Binder design against a Frondihabitans siderophore-interacting protein

Target sequence: MPREFVLLTPEMPGDAAFRSAADAIGVPIALHLDAGGLLARFSTPESDPLVTVLHPQRAPGPDEIARILPGVQPRPGTLEHVWWSDVVVPWGAAQQLAVRLAEAIASALGGTLVDLASPPMPPSTDPAP

Starting binder: MLSWAERVRENEEAREIYREVRREARRRYARLVRRGEIRSSAEGFLLLRFLLIERILEYAERQ

Predicted starting complex, target first:
Amino acid sequence: MPREFVLLTPEMPGDAAFRSAADAIGVPIALHLDAGGLLARFSTPESDPLVTVLHPQRAPGPDEIARILPGVQPRPGTLEHVWWSDVVVPWGAAQQLAVRLAEAIASALGGTLVDLASPPMPPSTDPAP
Amino acid sequence: MLSWAERVRENEEAREIYREVRREARRRYARLVRRGEIRSSAEGFLLLRFLLIERILEYAERQ
Repeated sequence: MPREFVLLTPEMPGDAAFRSAADAIGVPIALHLDAGGLLARFSTPESDPLVTVLHPQRAPGPDEIARILPGVQPRPGTLEHVWWSDVVVPWGAAQQLAVRLAEAIASALGGTLVDLASPPMPPSTDPAP
Repeated sequence: MLSWAERVRENEEAREIYREVRREARRRYARLVRRGEIRSSAEGFLLLRFLLIERILEYAERQ
């Protein structure tokens, strides 16, 4: 099973952010739009694919995001999470590089990358307030 | 230059896959609601997300 992340962004992901992120990594990364444009696949000669970003969806409202992704804090009075893009990374030796790229994509878009196996805040055992 | 979303809108095959996935997600969501297995809109969004991931990746592997 591939490792899954969510990319939450104020702007729809596109070529400029993808190329900016790939350039920031410091190694050659190829970008290819596959499946008729329904996904963006990043690869290196050693890892094909390295990161796959699926076509963005309009994100649910802040209350739904908080229920789905505990630890993602919506900012009061702003909508920072307009677009939800699913990101998949294959398990393997290149995972650290893949995570760096996914984080660079989030940064280029002014967004947040959420690891579905390890949310930004650990799943809490604290009692509800 | 066309955005990612615009490229999909101009590709008939991609549009049909997207529509088909949304239609199937709605059917499954309605079924699960009738069975009492989904209680909130957040769970409905997760179902749609799961189906989209599955179908898009299957389509890409068939290319």

The site on this siderophore-interacting protein combined hydrophobic strand residues (Leu33, Leu38, Leu39, Leu54, Trp84) with the acidic Glu4 and Asp86. It also took in a loop carrying His55, Gln57 and Pro60, and a helix carrying Glu64 and Ile68. The 63-residue minibinder met it with three helices, the third supplying most of the contacting residues. All structures and outcomes here were computed from predicted complexes and their interfaces, not measured. Each step made one replacement in the reference, the best binder up to that point.

Step 1. The replacement p.Leu57Phe changed a third-helix leucine that only grazed target Leu39. Computed binding went up, and the variant became the reference. Phe57 packed against target Leu39 and Leu54, while binder Ile56 lost its contact with the latter. The larger ring probably covered hydrophobic strand surface that leucine could not reach.

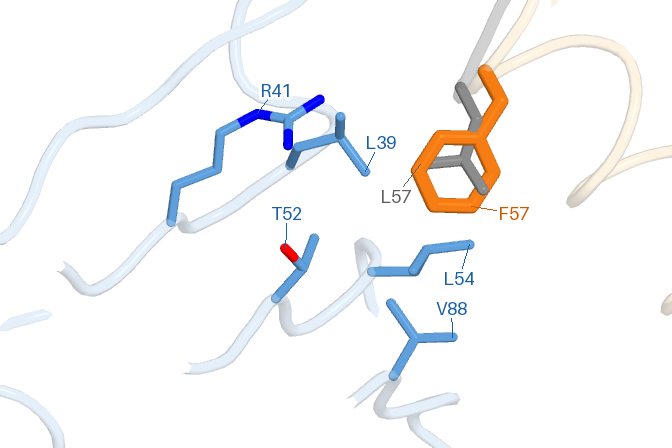
The p.Leu57Phe site, with the old side chain in gray, the new one in orange and target residues, including Leu39, Leu54 and Val88, in blue. In every panel, a dashed line is a polar contact in that particular model; the text follows the consensus of the predictions, so the two can differ.

Step 2. In the second helix, p.Tyr18Glu replaced a tyrosine that lay against target Leu38 and hydrogen-bonded to His55. The design ranked about the same and was not kept. Glu18 only brushed the target, but binder Arg22 gained a hydrogen bond to target Gln57, and binder Arg28 and Leu32 reached target Thr125 and Pro123. These gains may have offset the loss.

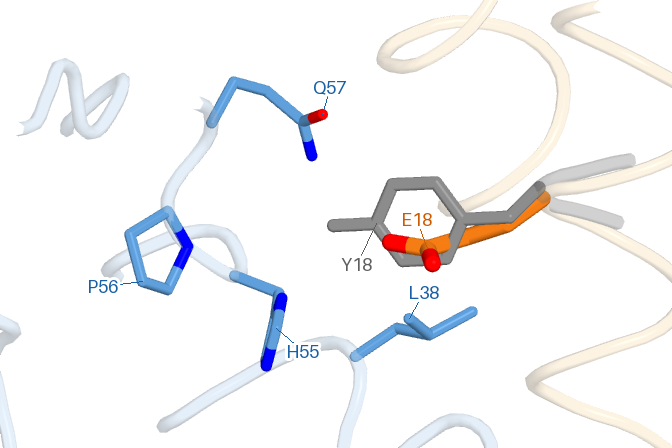
Replacement p.Tyr18Glu beside target Leu38, His55 and Gln57.

Step 3. Binder Ser41, in the third helix, hydrogen-bonded to target Glu64 before p.Ser41Asp. Predicted affinity hardly moved, and the reference stayed. Asp41 touched Glu64 without the bond, and binder Leu46 picked up target Pro120. The serine's bond seemed dispensable.

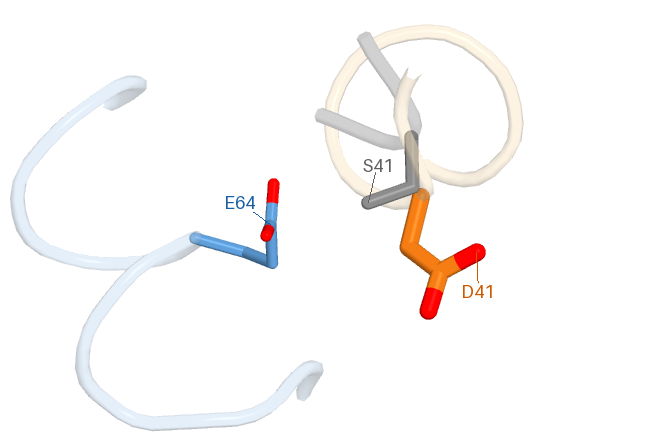
Replacement p.Ser41Asp next to target Glu64.

Step 4. With p.Tyr18Asn, a short amide replaced the tyrosine that contacted target Leu38 and His55. Computed binding stayed level, and tyrosine was retained. Asn18 made no consistent target contact. Together with step 2, this suggested that the ring and its hydrogen bond contributed little in this reference.

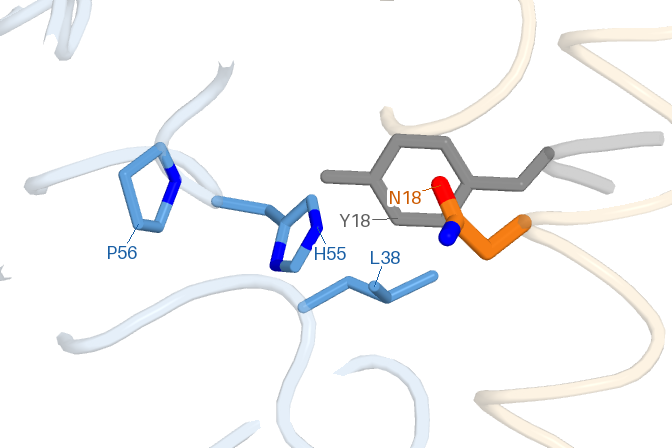
Replacement p.Tyr18Asn with target Leu38, His55 and Pro56.

Step 5. Near the end of the third helix, p.Ala60Tyr enlarged a residue in marginal contact with target Ala35, Leu39 and Arg41. The ranking was essentially unchanged, so the reference stood. Tyr60 lay against target Asp34 and Leu39 and hydrogen-bonded to Arg41, and binder Phe57 reached target Val88. The contacts did not explain the lack of gain.

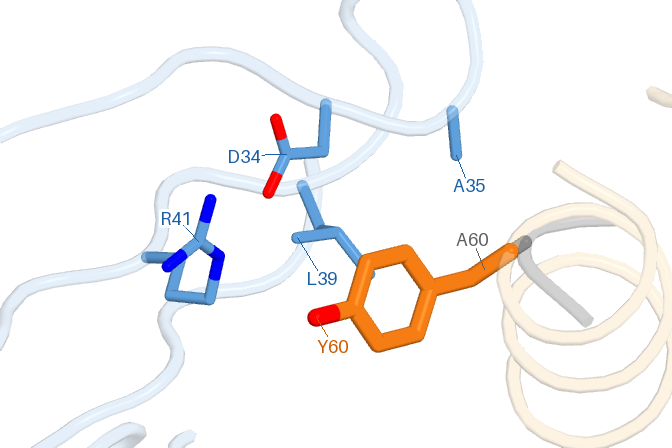
Replacement p.Ala60Tyr among target Asp34, Ala35, Leu39 and Arg41.

Step 6. The replacement p.Glu37Tyr altered a binder loop residue with no lasting target contact. Predicted affinity was similar, and the change was dropped. Tyr37 also stayed off the target, which probably explained the result, although binder Phe57 again gained target Val88.

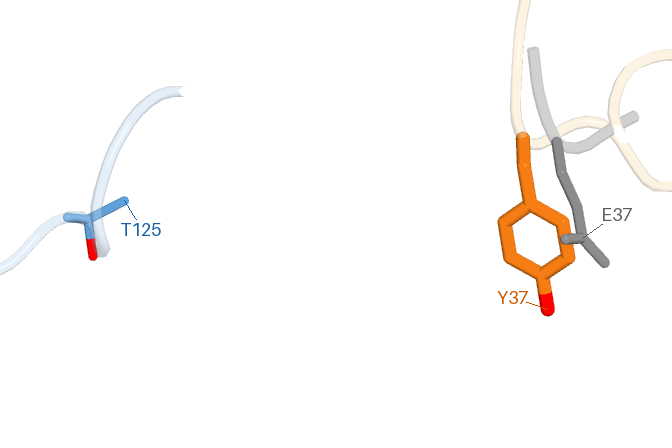
Replacement p.Glu37Tyr shown with target Thr125.

Step 7. In the third helix, p.Phe50Met exchanged a ring that had no regular partner on the target. The variant ranked alongside the reference without displacing it. Met50 found no partner either, so the position apparently lay outside the interface.

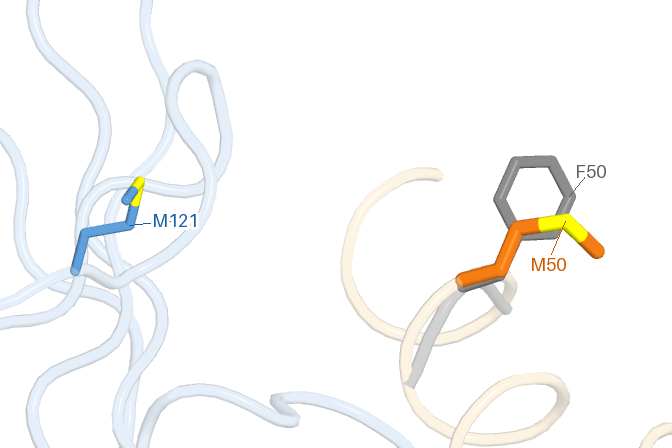
Replacement p.Phe50Met shown with target Met121.

Step 8. One helical turn earlier, p.Leu47Met changed another residue without sustained target contact. Computed binding held steady, and leucine stayed. Met47 likewise did not engage the target, consistent with a conservative exchange away from the binding face.

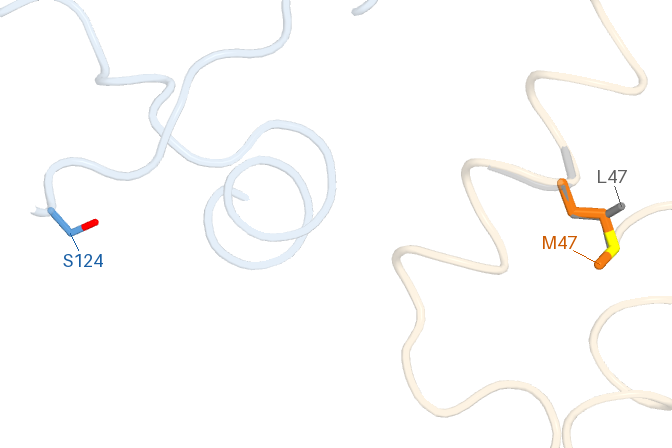
Replacement p.Leu47Met shown with target Ser124.

Step 9. Binder Ile56, in the third helix, rested on target Leu38 and Leu39 before p.Ile56Met. The modelled interface deteriorated, and the variant was discarded. Met56 kept both contacts and added target Leu54 and His55, while binder Tyr18 lost its packing and hydrogen bond. That loss alone was an unlikely cause, given steps 2 and 4. The long, flexible methionine may have fitted less snugly than branched isoleucine.

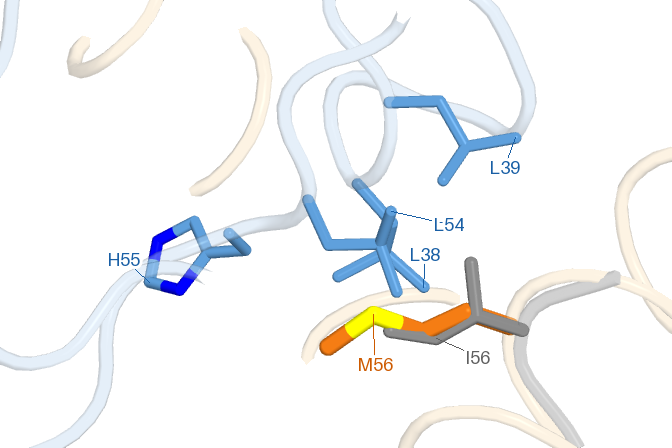
Replacement p.Ile56Met among target Leu38, Leu39, Leu54 and His55.

Step 10. The replacement p.Phe45Ile removed a third-helix ring seated against target Pro60 and Trp84. Predicted affinity was lower, so phenylalanine stayed. Ile45 touched target Glu64 and Ile68 instead. Binder Ala42 lost target Glu64 and binder Leu52 lost target Gln57, although binder Phe57 gained target Thr52 and Val88. A flat ring stacks well on proline and tryptophan, and isoleucine probably could not substitute for it.

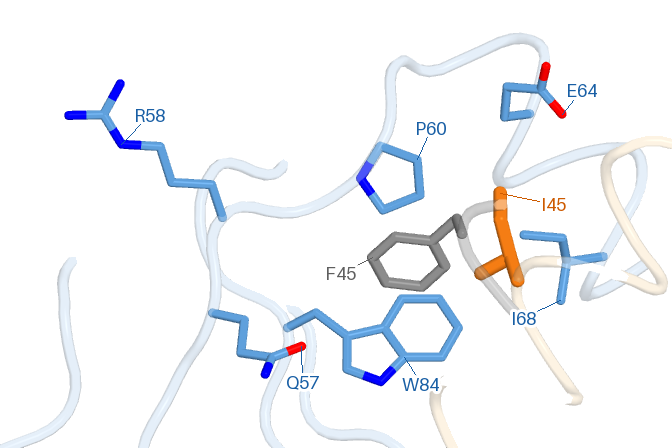
Replacement p.Phe45Ile among target Pro60, Glu64, Ile68 and Trp84.

Step 11. Next along the helix, p.Leu46Asn put a polar residue where leucine touched target Ile68. The design ranked much as before and was not adopted. Asn46 still met Ile68, suggesting that this contact did not require a hydrophobic side chain. Binder Arg49 lost its salt bridge to target Glu4 at no evident cost.

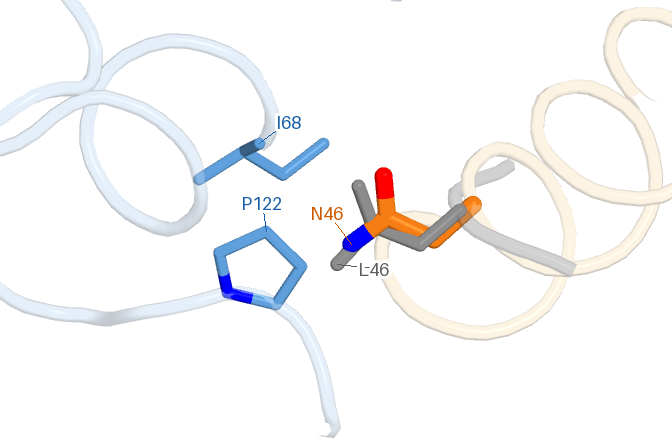
Replacement p.Leu46Asn near target Ile68 and Pro122.

Step 12. At the binder's amino terminus, p.Met1Glu changed a residue that skimmed target Asp15 and Arg19. Computed binding was about equal, and the reference remained. Glu1 formed no persistent contact, so the original light touch probably mattered little.

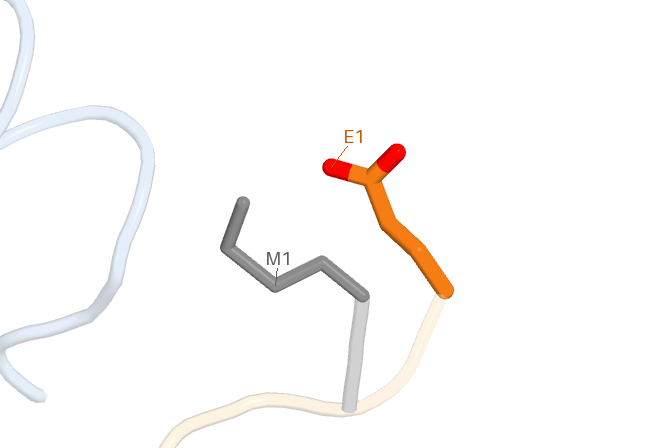
Replacement p.Met1Glu, with the old binder laid onto the new pose and no target residue close enough to draw.

Step 13. Before p.Arg49Met, the third-helix arginine formed salt bridges with target Glu4 and Asp86 and lay against Trp84 and Asp86. The variant was expected to be a weaker binder and was set aside. It could not be placed reliably on the target, leaving its contacts unknown. Methionine is long but uncharged, so loss of pairing with the acidic patch was the likely cause.

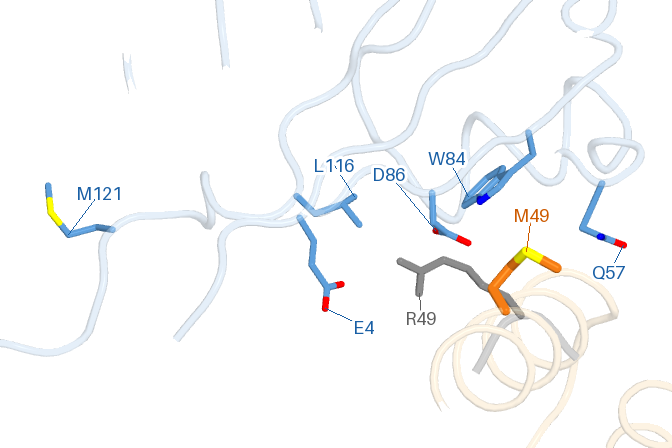
Replacement p.Arg49Met with target Glu4, Trp84 and Asp86.

Step 14. With p.Phe45Ser, a small polar residue replaced the ring that contacted target Pro60 and Trp84. Computed binding went down, and the reference was kept. The prediction gave no dependable binding arrangement. As in step 10, the result pointed to a need for a broad aromatic surface here.

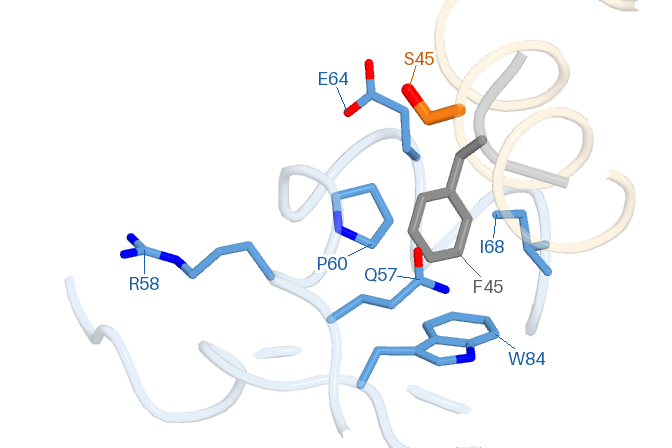
Replacement p.Phe45Ser laid onto the reference pose, near target Pro60, Glu64 and Trp84.

Step 15. The replacement p.Leu48Tyr changed a third-helix leucine that scarcely reached target Gln57. The modelled interface improved, making this the new reference. Tyr48 packed against Gln57 and hydrogen-bonded to it, and binder Tyr18 now did both as well. Tyrosine's reach and hydroxyl probably suited this polar loop residue better than a purely hydrocarbon side chain.

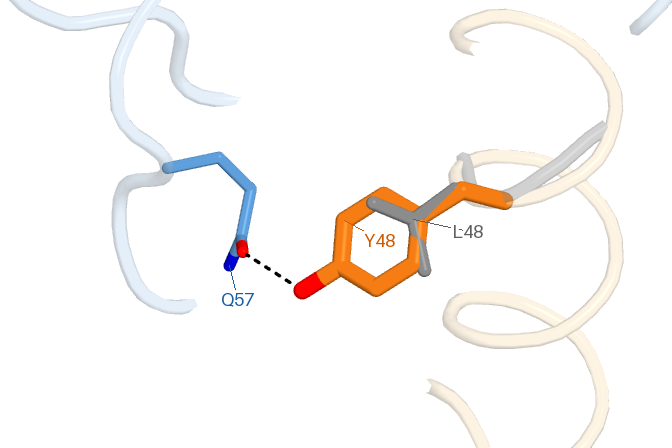
Replacement p.Leu48Tyr beside target Gln57.

Step 16. In p.Arg49Phe, a ring replaced the arginine that paired with target Glu4 and Asp86 and leaned on Trp84. The design ranked far worse and was rejected. No trustworthy pose emerged from which to read contacts. With both methionine and phenylalanine falling short, hydrophobic bulk appeared unable to stand in for positive charge beside the two carboxylates.

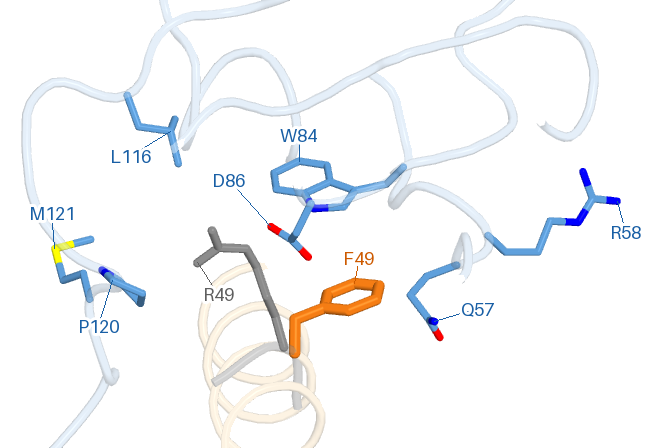
Replacement p.Arg49Phe laid onto the reference pose, near target Gln57, Trp84 and Asp86.

Step 17. In the first helix, p.Trp4Met replaced a tryptophan that touched target Pro13, Phe18, Leu33, Ala40 and Val53 through Pro56, and hydrogen-bonded to the Gly37 backbone. Predicted affinity was higher, and the replacement was carried forward. Met4 made no hydrogen bond but nestled among target Phe18, Leu33, Gly37, Leu39, Ala40 and His55. Target Leu38 gained contact with binder Tyr59 and lost binder Ile17. The flexible chain may have fitted this largely hydrophobic pocket with less strain, though the contacts alone did not explain the gain.

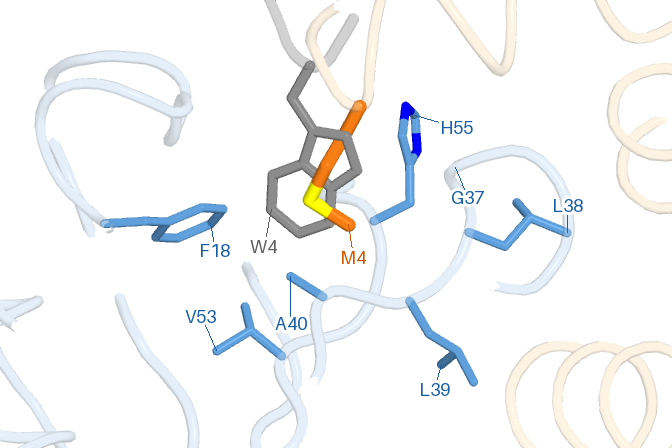
Replacement p.Trp4Met among target Phe18, Gly37, Leu39, Ala40 and His55.

Step 18. Binder Tyr59, late in the third helix, lay on target Ala35 and Leu38 before p.Tyr59Trp. The variant ranked worse, so tyrosine remained. Trp59 kept both contacts and added target Gly36. Nothing in those contacts accounted for the decline, but the bulkier ring may have sat awkwardly against this glycine-rich loop.

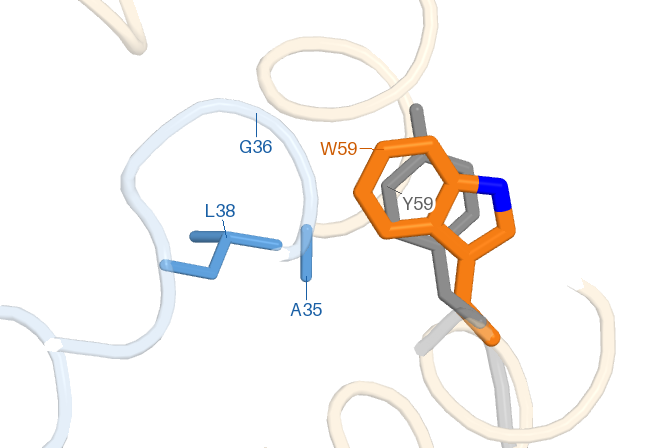
Replacement p.Tyr59Trp beside target Ala35, Gly36 and Leu38.

Step 19. The replacement p.Arg7Ala shortened a first-helix arginine that rested on target Leu33 and Gly37. Computed binding was little changed, and the reference stood. Ala7 made only glancing contact with target Leu33, Gly36 and Gly37, and binder Met4 lost target Leu33. Packing at this part of the site seemed to add little.

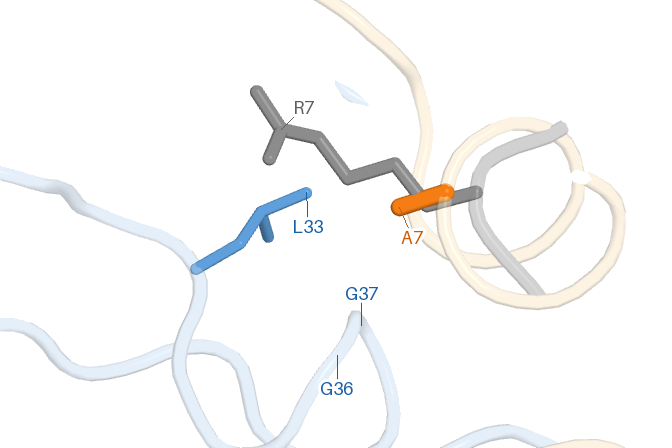
Replacement p.Arg7Ala near target Leu33, Gly36 and Gly37.

The best design was the reference from step 17, combining p.Trp4Met, p.Leu48Tyr and p.Leu57Phe. It ranked far better than the starting binder, and its interface was predicted with confidence.

Final binder: MLSMAERVRENEEAREIYREVRREARRRYARLVRRGEIRSSAEGFLLYRFLLIERIFEYAERQ

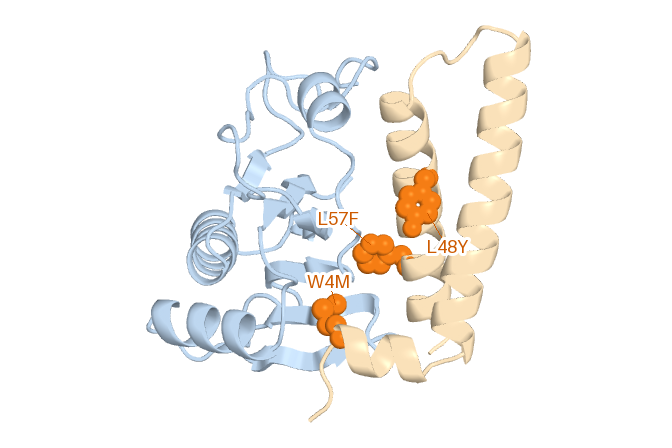
The whole final complex, with the target in pale blue, the binder in pale orange and the side chains that differ from the start as orange spheres.

Overall, the predictions favored a binder anchored by its third helix. They called for a positive charge at binder position 49, facing target Glu4 and Asp86, and an aromatic ring at binder position 45, against target Pro60 and Trp84. Binder Ile56 and Phe57 supplied branched and aromatic hydrophobic cover for target Leu38, Leu39 and Leu54, while binder Tyr48 offered target Gln57 a hydrogen-bonding ring. In the first helix, flexible methionine was preferred to tryptophan at position 4.

The replacements to avoid in the binder, by these predictions, were uncharged hydrophobic residues at 49, smaller nonaromatic residues at 45, methionine at 56 and tryptophan at 59. Binder positions 1, 7, 18, 37, 41, 46, 47, 50 and 60 tolerated the replacements tried, although 18 was tested only before Tyr48 was introduced. Touching more target residues did not by itself raise predicted affinity, and matching local shape and charge appeared to matter more.